Substitutions in a minibinder against a Wolbachia glycoside hydrolase

The binder covers a largely hydrophobic surface of a glycoside hydrolase family 5 protein from an unclassified Wolbachia. Its first strand pairs with a target strand, its helix lies against target helices and a positively charged loop, and its N-terminal loop extends over neighbouring strands. All structures and binding outcomes here are computed rather than measured.

Target sequence: MSAKSIPENSKMLFWQTGVRKGANVFNRKVDSDLIKAAKEYKIGFIRLAPDKFETTQRDFLLGNADNYPGLISKDLKVLKDVLDAFHQQKIPVVLTMLSLPGSRWKQNNNDKDDLRLWSDQAFQKQAAKFWQDLARELKDHPAIVGYNILNEPHPERLYNTNNSAIHNVEQSRIQKDLFRFYSSMVYSIRRIDLKTPIILDSAGQIKPVKPKRNFLAECIANFMYNFVEKSFLQL

Starting binder, the initial running best: MPRPFFFSRNSVAFFENEDGIAFVLPPPPDISEEEIENRVLFAVNFAERLADGRGDDAPMRLVITVRDPDGDAETRRLEFDLERR

Co-folded model of the target and the binder:
């Protein structure tokens, strides 16, 4: 009997096996305190957001979220040094960004929302270019097990700045805008890096909808039912 | 020292290859059934968009995995082939 075995992507294998608890890291120090804490809490990976790494009047890696010029070489080297340090400690890394072109992190934007990414296709093209550039540099880095496109996206803020109730029509449009953005990022990354898992944050204000394909809706209902039954019987 | 925490309840891991794969990251210990379902549905909503937007009619395989954070409990897995229609 011959079974056709597809070689597993080693990065995909990480997500299918072992401990999958993660911890956020916002600084560049990989020291004994961090390693000790990771062991104590059984942390299997680090989610790294490098946006707070020290710079002189620029956005880390991006240079300028108002007009992305290409990866800042000095910052890329700092990032790679940090990734090397985590790899030496055998700690896998999911890389995320708090900022993208047209979506500067609020704390770096005078405490104001930067929502241009959601309303201006030019910034979506710059964000895609940024992720392509970054994926080109990181696709073969042994520490990287995931790209997390954008931390905590808030496309809904285009329509309601005071968090009042969002109408159903706006909900559908907001989800469509988020998914169009994500599709663009996924497509752009996959032209460069075919293997690294891509991690997507959902927006907390966007509710999922029933699947368009009826067979999926039934499969998911059965999946959730069997999940609950098994958990109950183990008590 | 950085404080460890689990991924946001709204985060979904998505992996795509020629077979099409998406998965849900392990939840924190107190996650509700509703939040697990929402993460599964989020992945399905996005996968359907990707499948519908392809320029060919090749199937896109969707894999959803829900797994205990410590890796010791049974994994629940769903696999689908999505077609463009």
């Amino acid at each position: 009997m011959s079974a056709k075995s597809i070689p597993e992507n080693s990065k995909m294998l990480f997500w299918q096996t072992g401990v999958r608890k993660g911890a956020n890291v916002f600084n560049r120090k990989v020291d004994s305190d961090l390693i000790k804490a990771a062991k104590e809490y059984k942390i299997g990976f680090i989610r790294l957001a490098p946006d707070k790494f020290e710079t002189t009047q620029r956005d880390f890696l991006l240079g300028n979220a108002d007009n992305y010029p290409g990866l800042i070489s000095k910052d890329l080297k700092v990032l790679k040094d940090v990734l090397d340090a985590f790899h030496q400690q055998k700690i896998p890394v999911v890389l995320t960004m708090l900022s993208l072109p047209g979506s500067r992190w609020k704390q770096n934007n005078n405490d104001k929302d930067d929502l241009r990414l959601w309303s201006d296709q030019a910034f979506q093209k710059q964000a895609a270019k940024f992720w392509q550039d970054l994926a080109r540099e990181l696709k073969d880095h042994p520490a990287i097990v995931g790209y997390n496109i954008l931390n905590e996206p808030h496309p809904e803020r285009l329509y309601n700045t005071n968090n009042s109730a969002i109408h159903n029509v706006e909900q559908s449009r907001i989800q469509k805008d988020l998914f169009r953005f994500y599709s663009s990022m996924v497509y752009s990354i996959r032209r460069i890096d075919l293997k690294t898992p891509i991690i997507l944050d959902s927006a907390g204000q966007i509710k999922p909808v029933k699947p368009k394909r009826n067979f999926l809706a039934e499969c998911i209902a059965n999946f959730m039912y069997n999940f609950v039954e098994k958990s109950f019987l183990q008590l | 020292m950085p404080r460890p925490f689990f991924f946001s309840r709204n985060s979904v891991a998505f992996f795509e290859n020629e077979d099409g794969i998406a998965f849900v990251l392990p939840p924190p210990p107190d996650i509700s059934e509703e939040e697990i379902e929402n993460r599964v549905l989020f992945a399905v909503n996005f996968a359907e968009r990707l499948a519908d937007g392809r320029g060919d009619d090749a199937p896109m395989r969707l894999v959803i995995t829900v797994r205990d954070p410590d890796g010791d409990a049974e994994t629940r897995r769903l696999e689908f082939d999505l077609e463009r229609r």

R49H alters the binder's helix, where Arg49 packs against target Phe179 and Arg180 and hydrogen-bonds to Ser183 and the Phe179 backbone. The predicted affinity of this variant comes out ahead of the starting design, and it becomes the running best. His49 keeps the same contacts, so the gain may come from removing a positive charge beside Arg180.

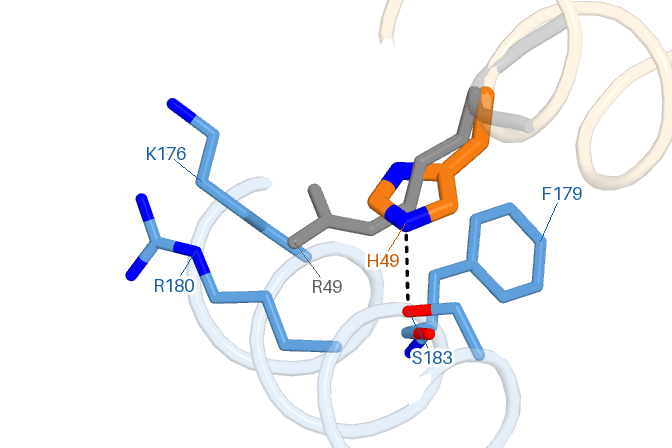
R49H with target Phe179, Arg180 and Ser183; the old side chain is gray, the new one orange and the target's residues blue. In every panel, a dashed line is a polar contact in that particular model; a bond that most other predictions lack is treated as absent in the text.

A51P replaces a helix alanine that only grazes target Arg213. For this variant, the interface is predicted to bind far worse, and the substitution is dropped. No reliable pose emerges. Proline lacks a backbone amide hydrogen and probably distorts this contact-rich end of the helix.

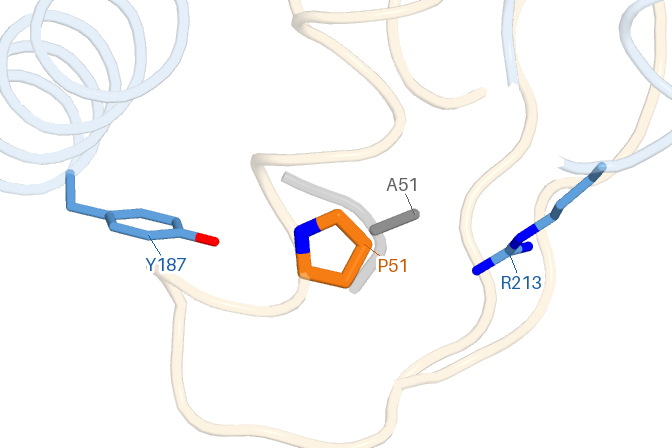
A51P with target Tyr187 and Arg213.

E37F changes a helix glutamate resting on target Met224. Applied to this binder, it yields predicted binding equivalent to the running best and is not kept. Phe37 also reaches Ile220, but contacts lapse elsewhere, and the added hydrophobic packing appears to bring no net benefit.

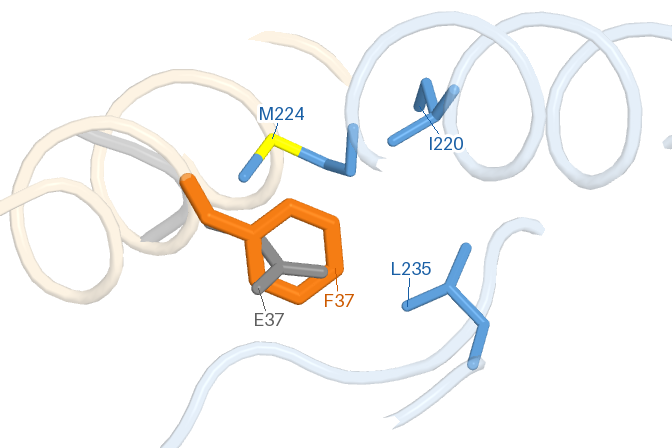
E37F with target Ile220 and Met224.

F14W falls in the first strand, where Phe14 packs on target Val186 and Ile198 and pairs with the Ile198 backbone. Predicted binding is preserved, and Phe14 stays. Trp14 retains the pairing and trades Val186 for Leu200, suggesting that either large aromatic suits this hydrophobic patch.

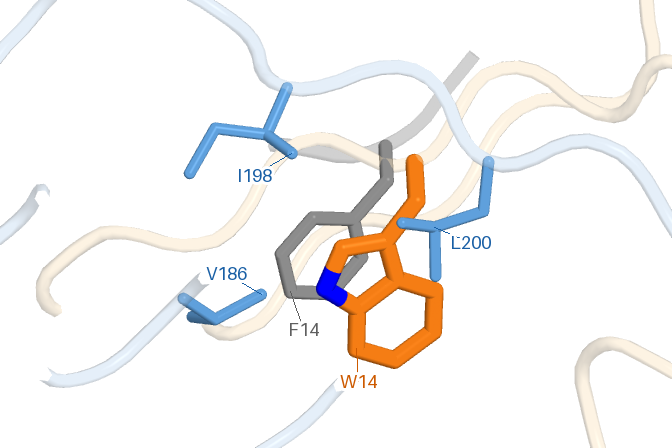
F14W with target Val186, Ile198 and Leu200.

F5V+R76Q alters two binder loops. Phe5 skims target Gly22, Ala23 and Asn24, while Arg76 packs on Phe223, Asn226 and Phe227, bonds to the Asn226 backbone and sits near the like-charged Lys230. Modelled binding is on par with the running best, and neither substitution is kept. Val5 forms backbone hydrogen bonds with Gly22 and Ala23. Gln76 retains both phenylalanines and packs on Lys230 but loses Asn226, so gains and losses may cancel.

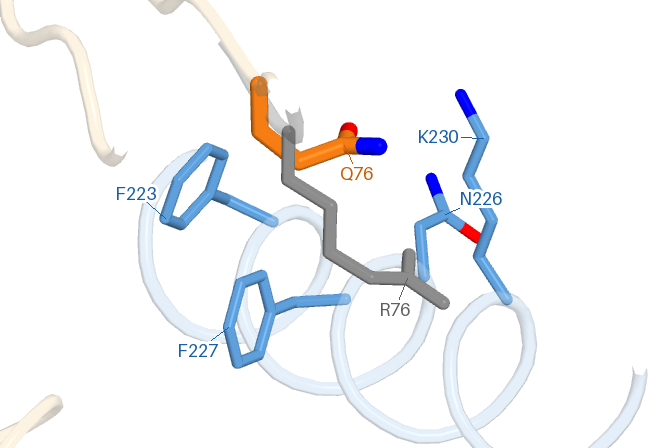
R76Q with target Phe223, Asn226, Phe227 and Lys230.

E48Y replaces a helix glutamate that packs on target Pro211, Lys212, Arg213 and Leu216, hydrogen-bonds to the Lys212 and Arg213 backbone, and forms a salt bridge with Arg213. The variant's predicted affinity comes out behind, and Glu48 stays. Tyr48 touches only Leu216, the pose shifts, and binder Val44 leaves Pro211 and Ile220. The carboxylate probably anchors the helix to this basic loop.

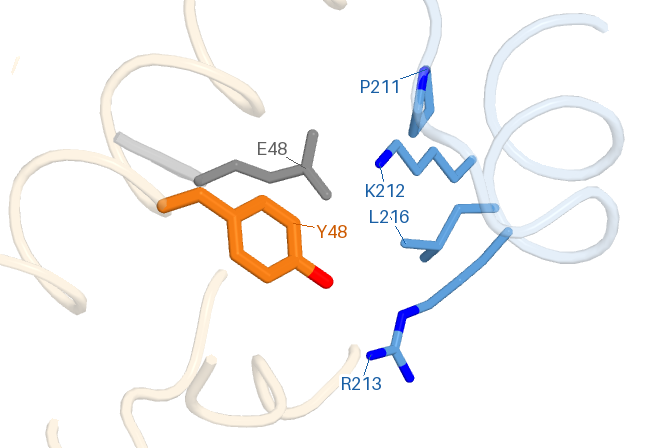
E48Y with target Pro211, Lys212, Arg213 and Leu216.

F5Y revisits the phenylalanine lying loosely over target residues 22 to 24. The interface is predicted to bind no differently, and the running best stands. Tyr5 hydrogen-bonds to Gly22 through its backbone, as valine does, so side-chain identity seems to matter little here.

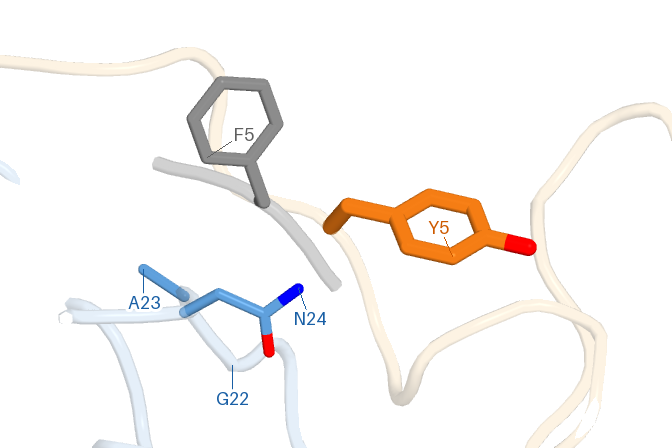
F5Y with target Gly22, Ala23 and Asn24.

F7Y+R67Q changes loop residue Phe7, packed among target Trp15, Phe45, Arg47, Val94 and Ile199, and third-strand Arg67, bonded to the Gln16 backbone. The pair yields predicted binding equivalent to the running best and is set aside. Tyr7 keeps only Phe45, while Gln67 bonds to the backbone of Trp15 and Gly18. One change may offset the other, but neither is tested alone.

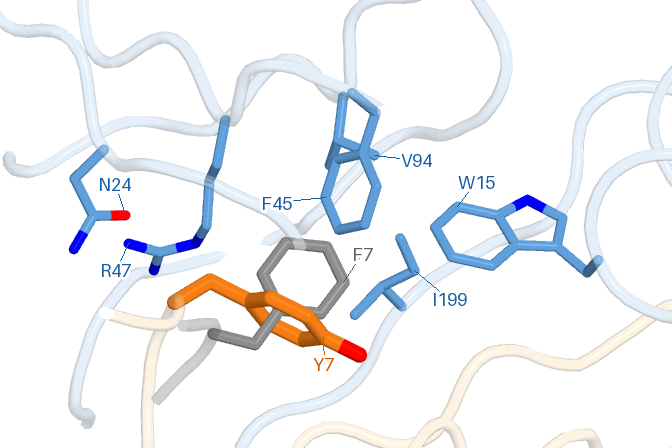
F7Y with target Trp15, Phe45, Arg47, Val94 and Ile199.

P28V alters a loop proline with no persistent target contact. Predicted binding is enhanced, and the substitution is carried forward. Val28 also stays off the target, but binder Ala13 gains target Trp15, and binder Phe15 exchanges Pro197 for Pro7 and Arg190. A more flexible loop may let the first strand settle differently.

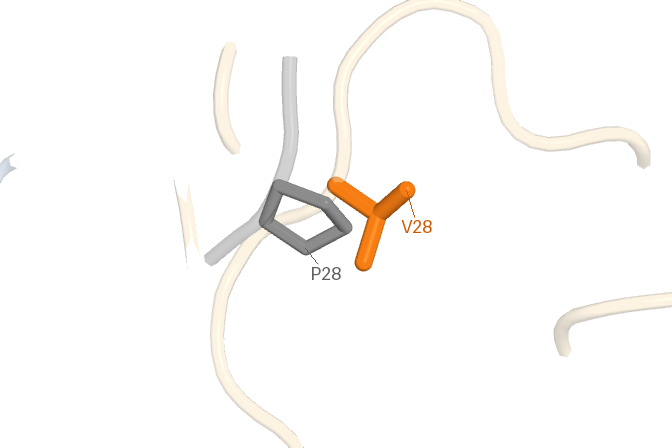
P28V, with no target residue close enough to be drawn.

F14H returns to Phe14, which now packs on target Val186, Ile198 and Leu200. This variant's modelled binding is far weaker than that of the running best, and it is discarded. His14 keeps the backbone pairing but none of the packing, and binder Ala13 loses Trp15. Given the tolerance for tryptophan, histidine is probably too small and polar for this patch.

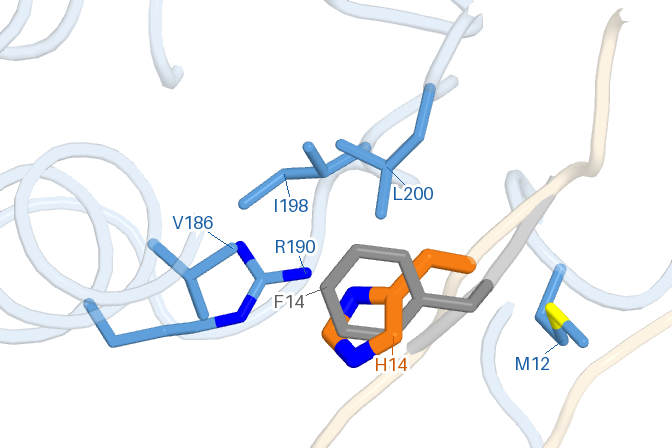
F14H with target Val186, Ile198 and Leu200.

I21W changes a second-strand isoleucine in marginal contact with target Pro7. Its predicted affinity comes out ahead, making it the running best. Trp21 has no lasting target contact. Binder Phe15, Leu50 and Arg67 pick up Pro197, Ser183 and Gln16, respectively, while Phe14 loses packing on Ile198 and Leu200. These mixed shifts do not clearly explain the gain.

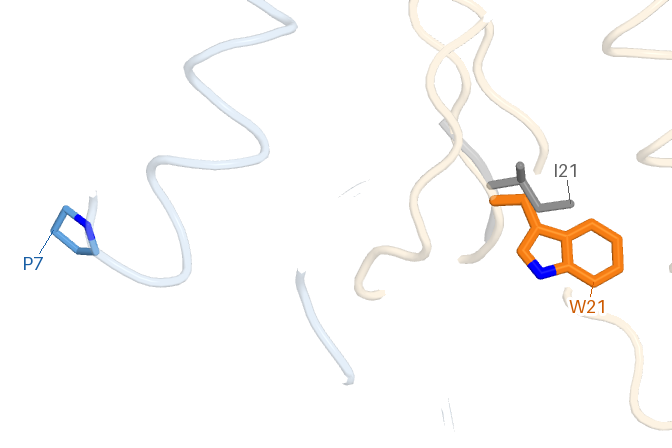
I21W with target Pro7.

A13V+P29D combines first-strand Ala13, which packs on target Trp15, with loop residue Pro29, which lies clear of the target. The interface is predicted to bind better, and both substitutions are retained. Val13 touches Ile199 as well as Trp15, while Asp29 makes no steady contact. Valine favors strands and may fill this hydrophobic space better, although the credit cannot be assigned to either substitution alone.

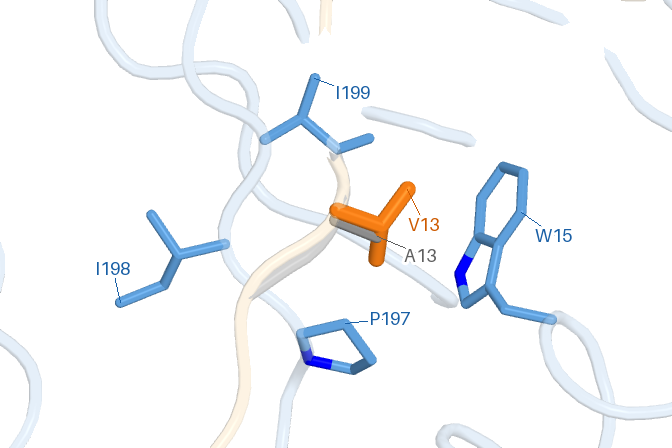
A13V with target Trp15 and Ile199.

P2F+L41I changes N-terminal Pro2, which brushes target Asn24 and Leu34, and helix residue Leu41, which packs on Pro208, Pro211 and Ile220. It yields predicted binding level with the running best and is not adopted. Phe2 nestles among Ala23, Leu34, Ala37, Ala38, Tyr41 and Ile43, whereas Ile41 loses Pro211. The new packing may add little or be offset by that loss.

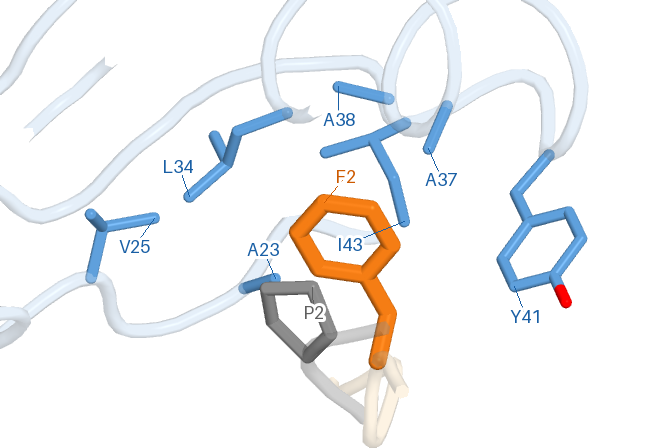
P2F with target Ala23, Leu34, Ala37, Ala38, Tyr41 and Ile43.

S11L+E18Y replaces first-strand Ser11, hydrogen-bonded to target Asp201, and loop residue Glu18, packed on Ile6. Predicted binding is greatly diminished, and both are dropped. Neither new residue holds a target contact, the pose shifts, and binder Val12 and Phe15 lose packing. Leucine cannot replace the serine's hydrogen bond, which is a plausible cause, though the tyrosine may also contribute.

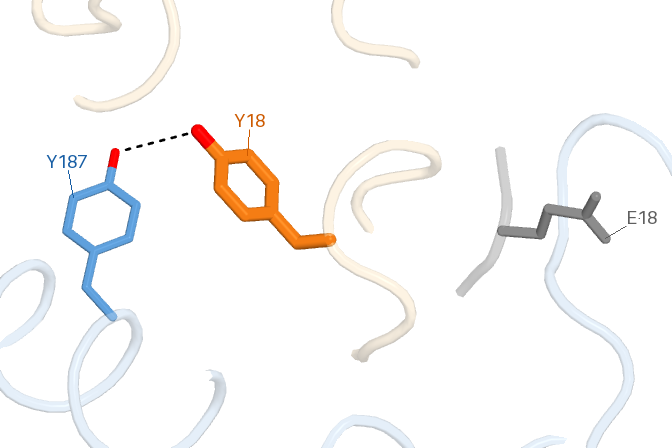
E18Y with target Tyr187, the old binder laid onto the new pose.

A22V alters a second-strand alanine with no stable target contact. Modelled binding is weaker than that of the running best, so Ala22 stays. Val22 just reaches target Gln16, while binder Glu16 loses its salt bridge to Arg190 and Glu18 leaves Ile6. The added bulk may displace the neighbouring strand and turn.

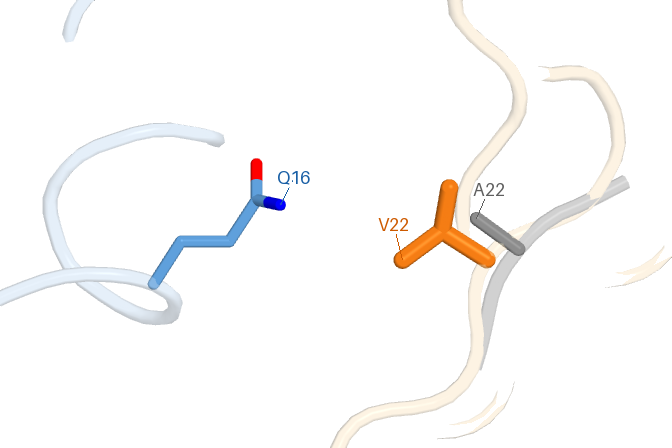
A22V with target Gln16.

The best design overall carries R49H+P28V+I21W+A13V+P29D and is predicted to bind far better than the starting design, with a confidently modelled interface.

Final sequence: MPRPFFFSRNSVVFFENEDGWAFVLPPVDDISEEEIENRVLFAVNFAEHLADGRGDDAPMRLVITVRDPDGDAETRRLEFDLERR

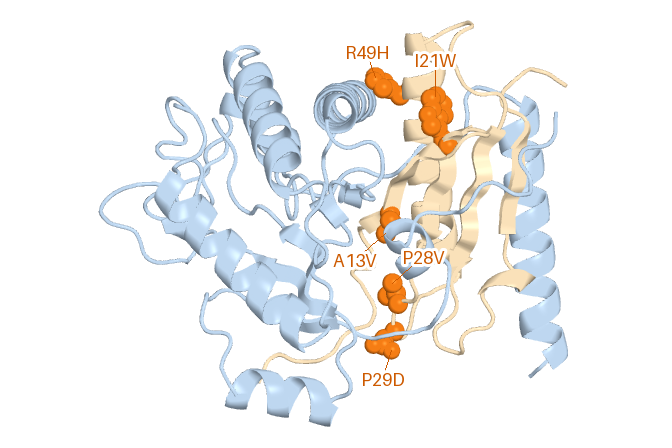
The final complex, with the target pale blue, the binder pale orange and the side chains that differ from the start as orange spheres.

The predictions favor a binder whose first strand pairs with target Ile198 and Leu200, with a large hydrophobic aromatic at position 14 against Val186. They also favor Ser11 bonded to Asp201 and Val13 against Trp15 and Ile199, although both rest on paired substitutions. In the binder's helix, Glu48 supplies an acidic partner for the target's Lys212–Arg213 loop, and histidine is preferred to arginine at position 49, beside Arg180. Hydrophobic Leu41, Phe42, Val44 and Phe46 cover the target surface formed by Phe179, Leu200, Pro211 and Ile220, though they are largely untested. Away from direct contact, Trp21 and Val28 are favored, whereas aromatics at positions 2 and 37 add packing without evident benefit. The predictions argue against proline at 51, histidine at 14, tyrosine at 48, valine at 22 and the S11L+E18Y pair.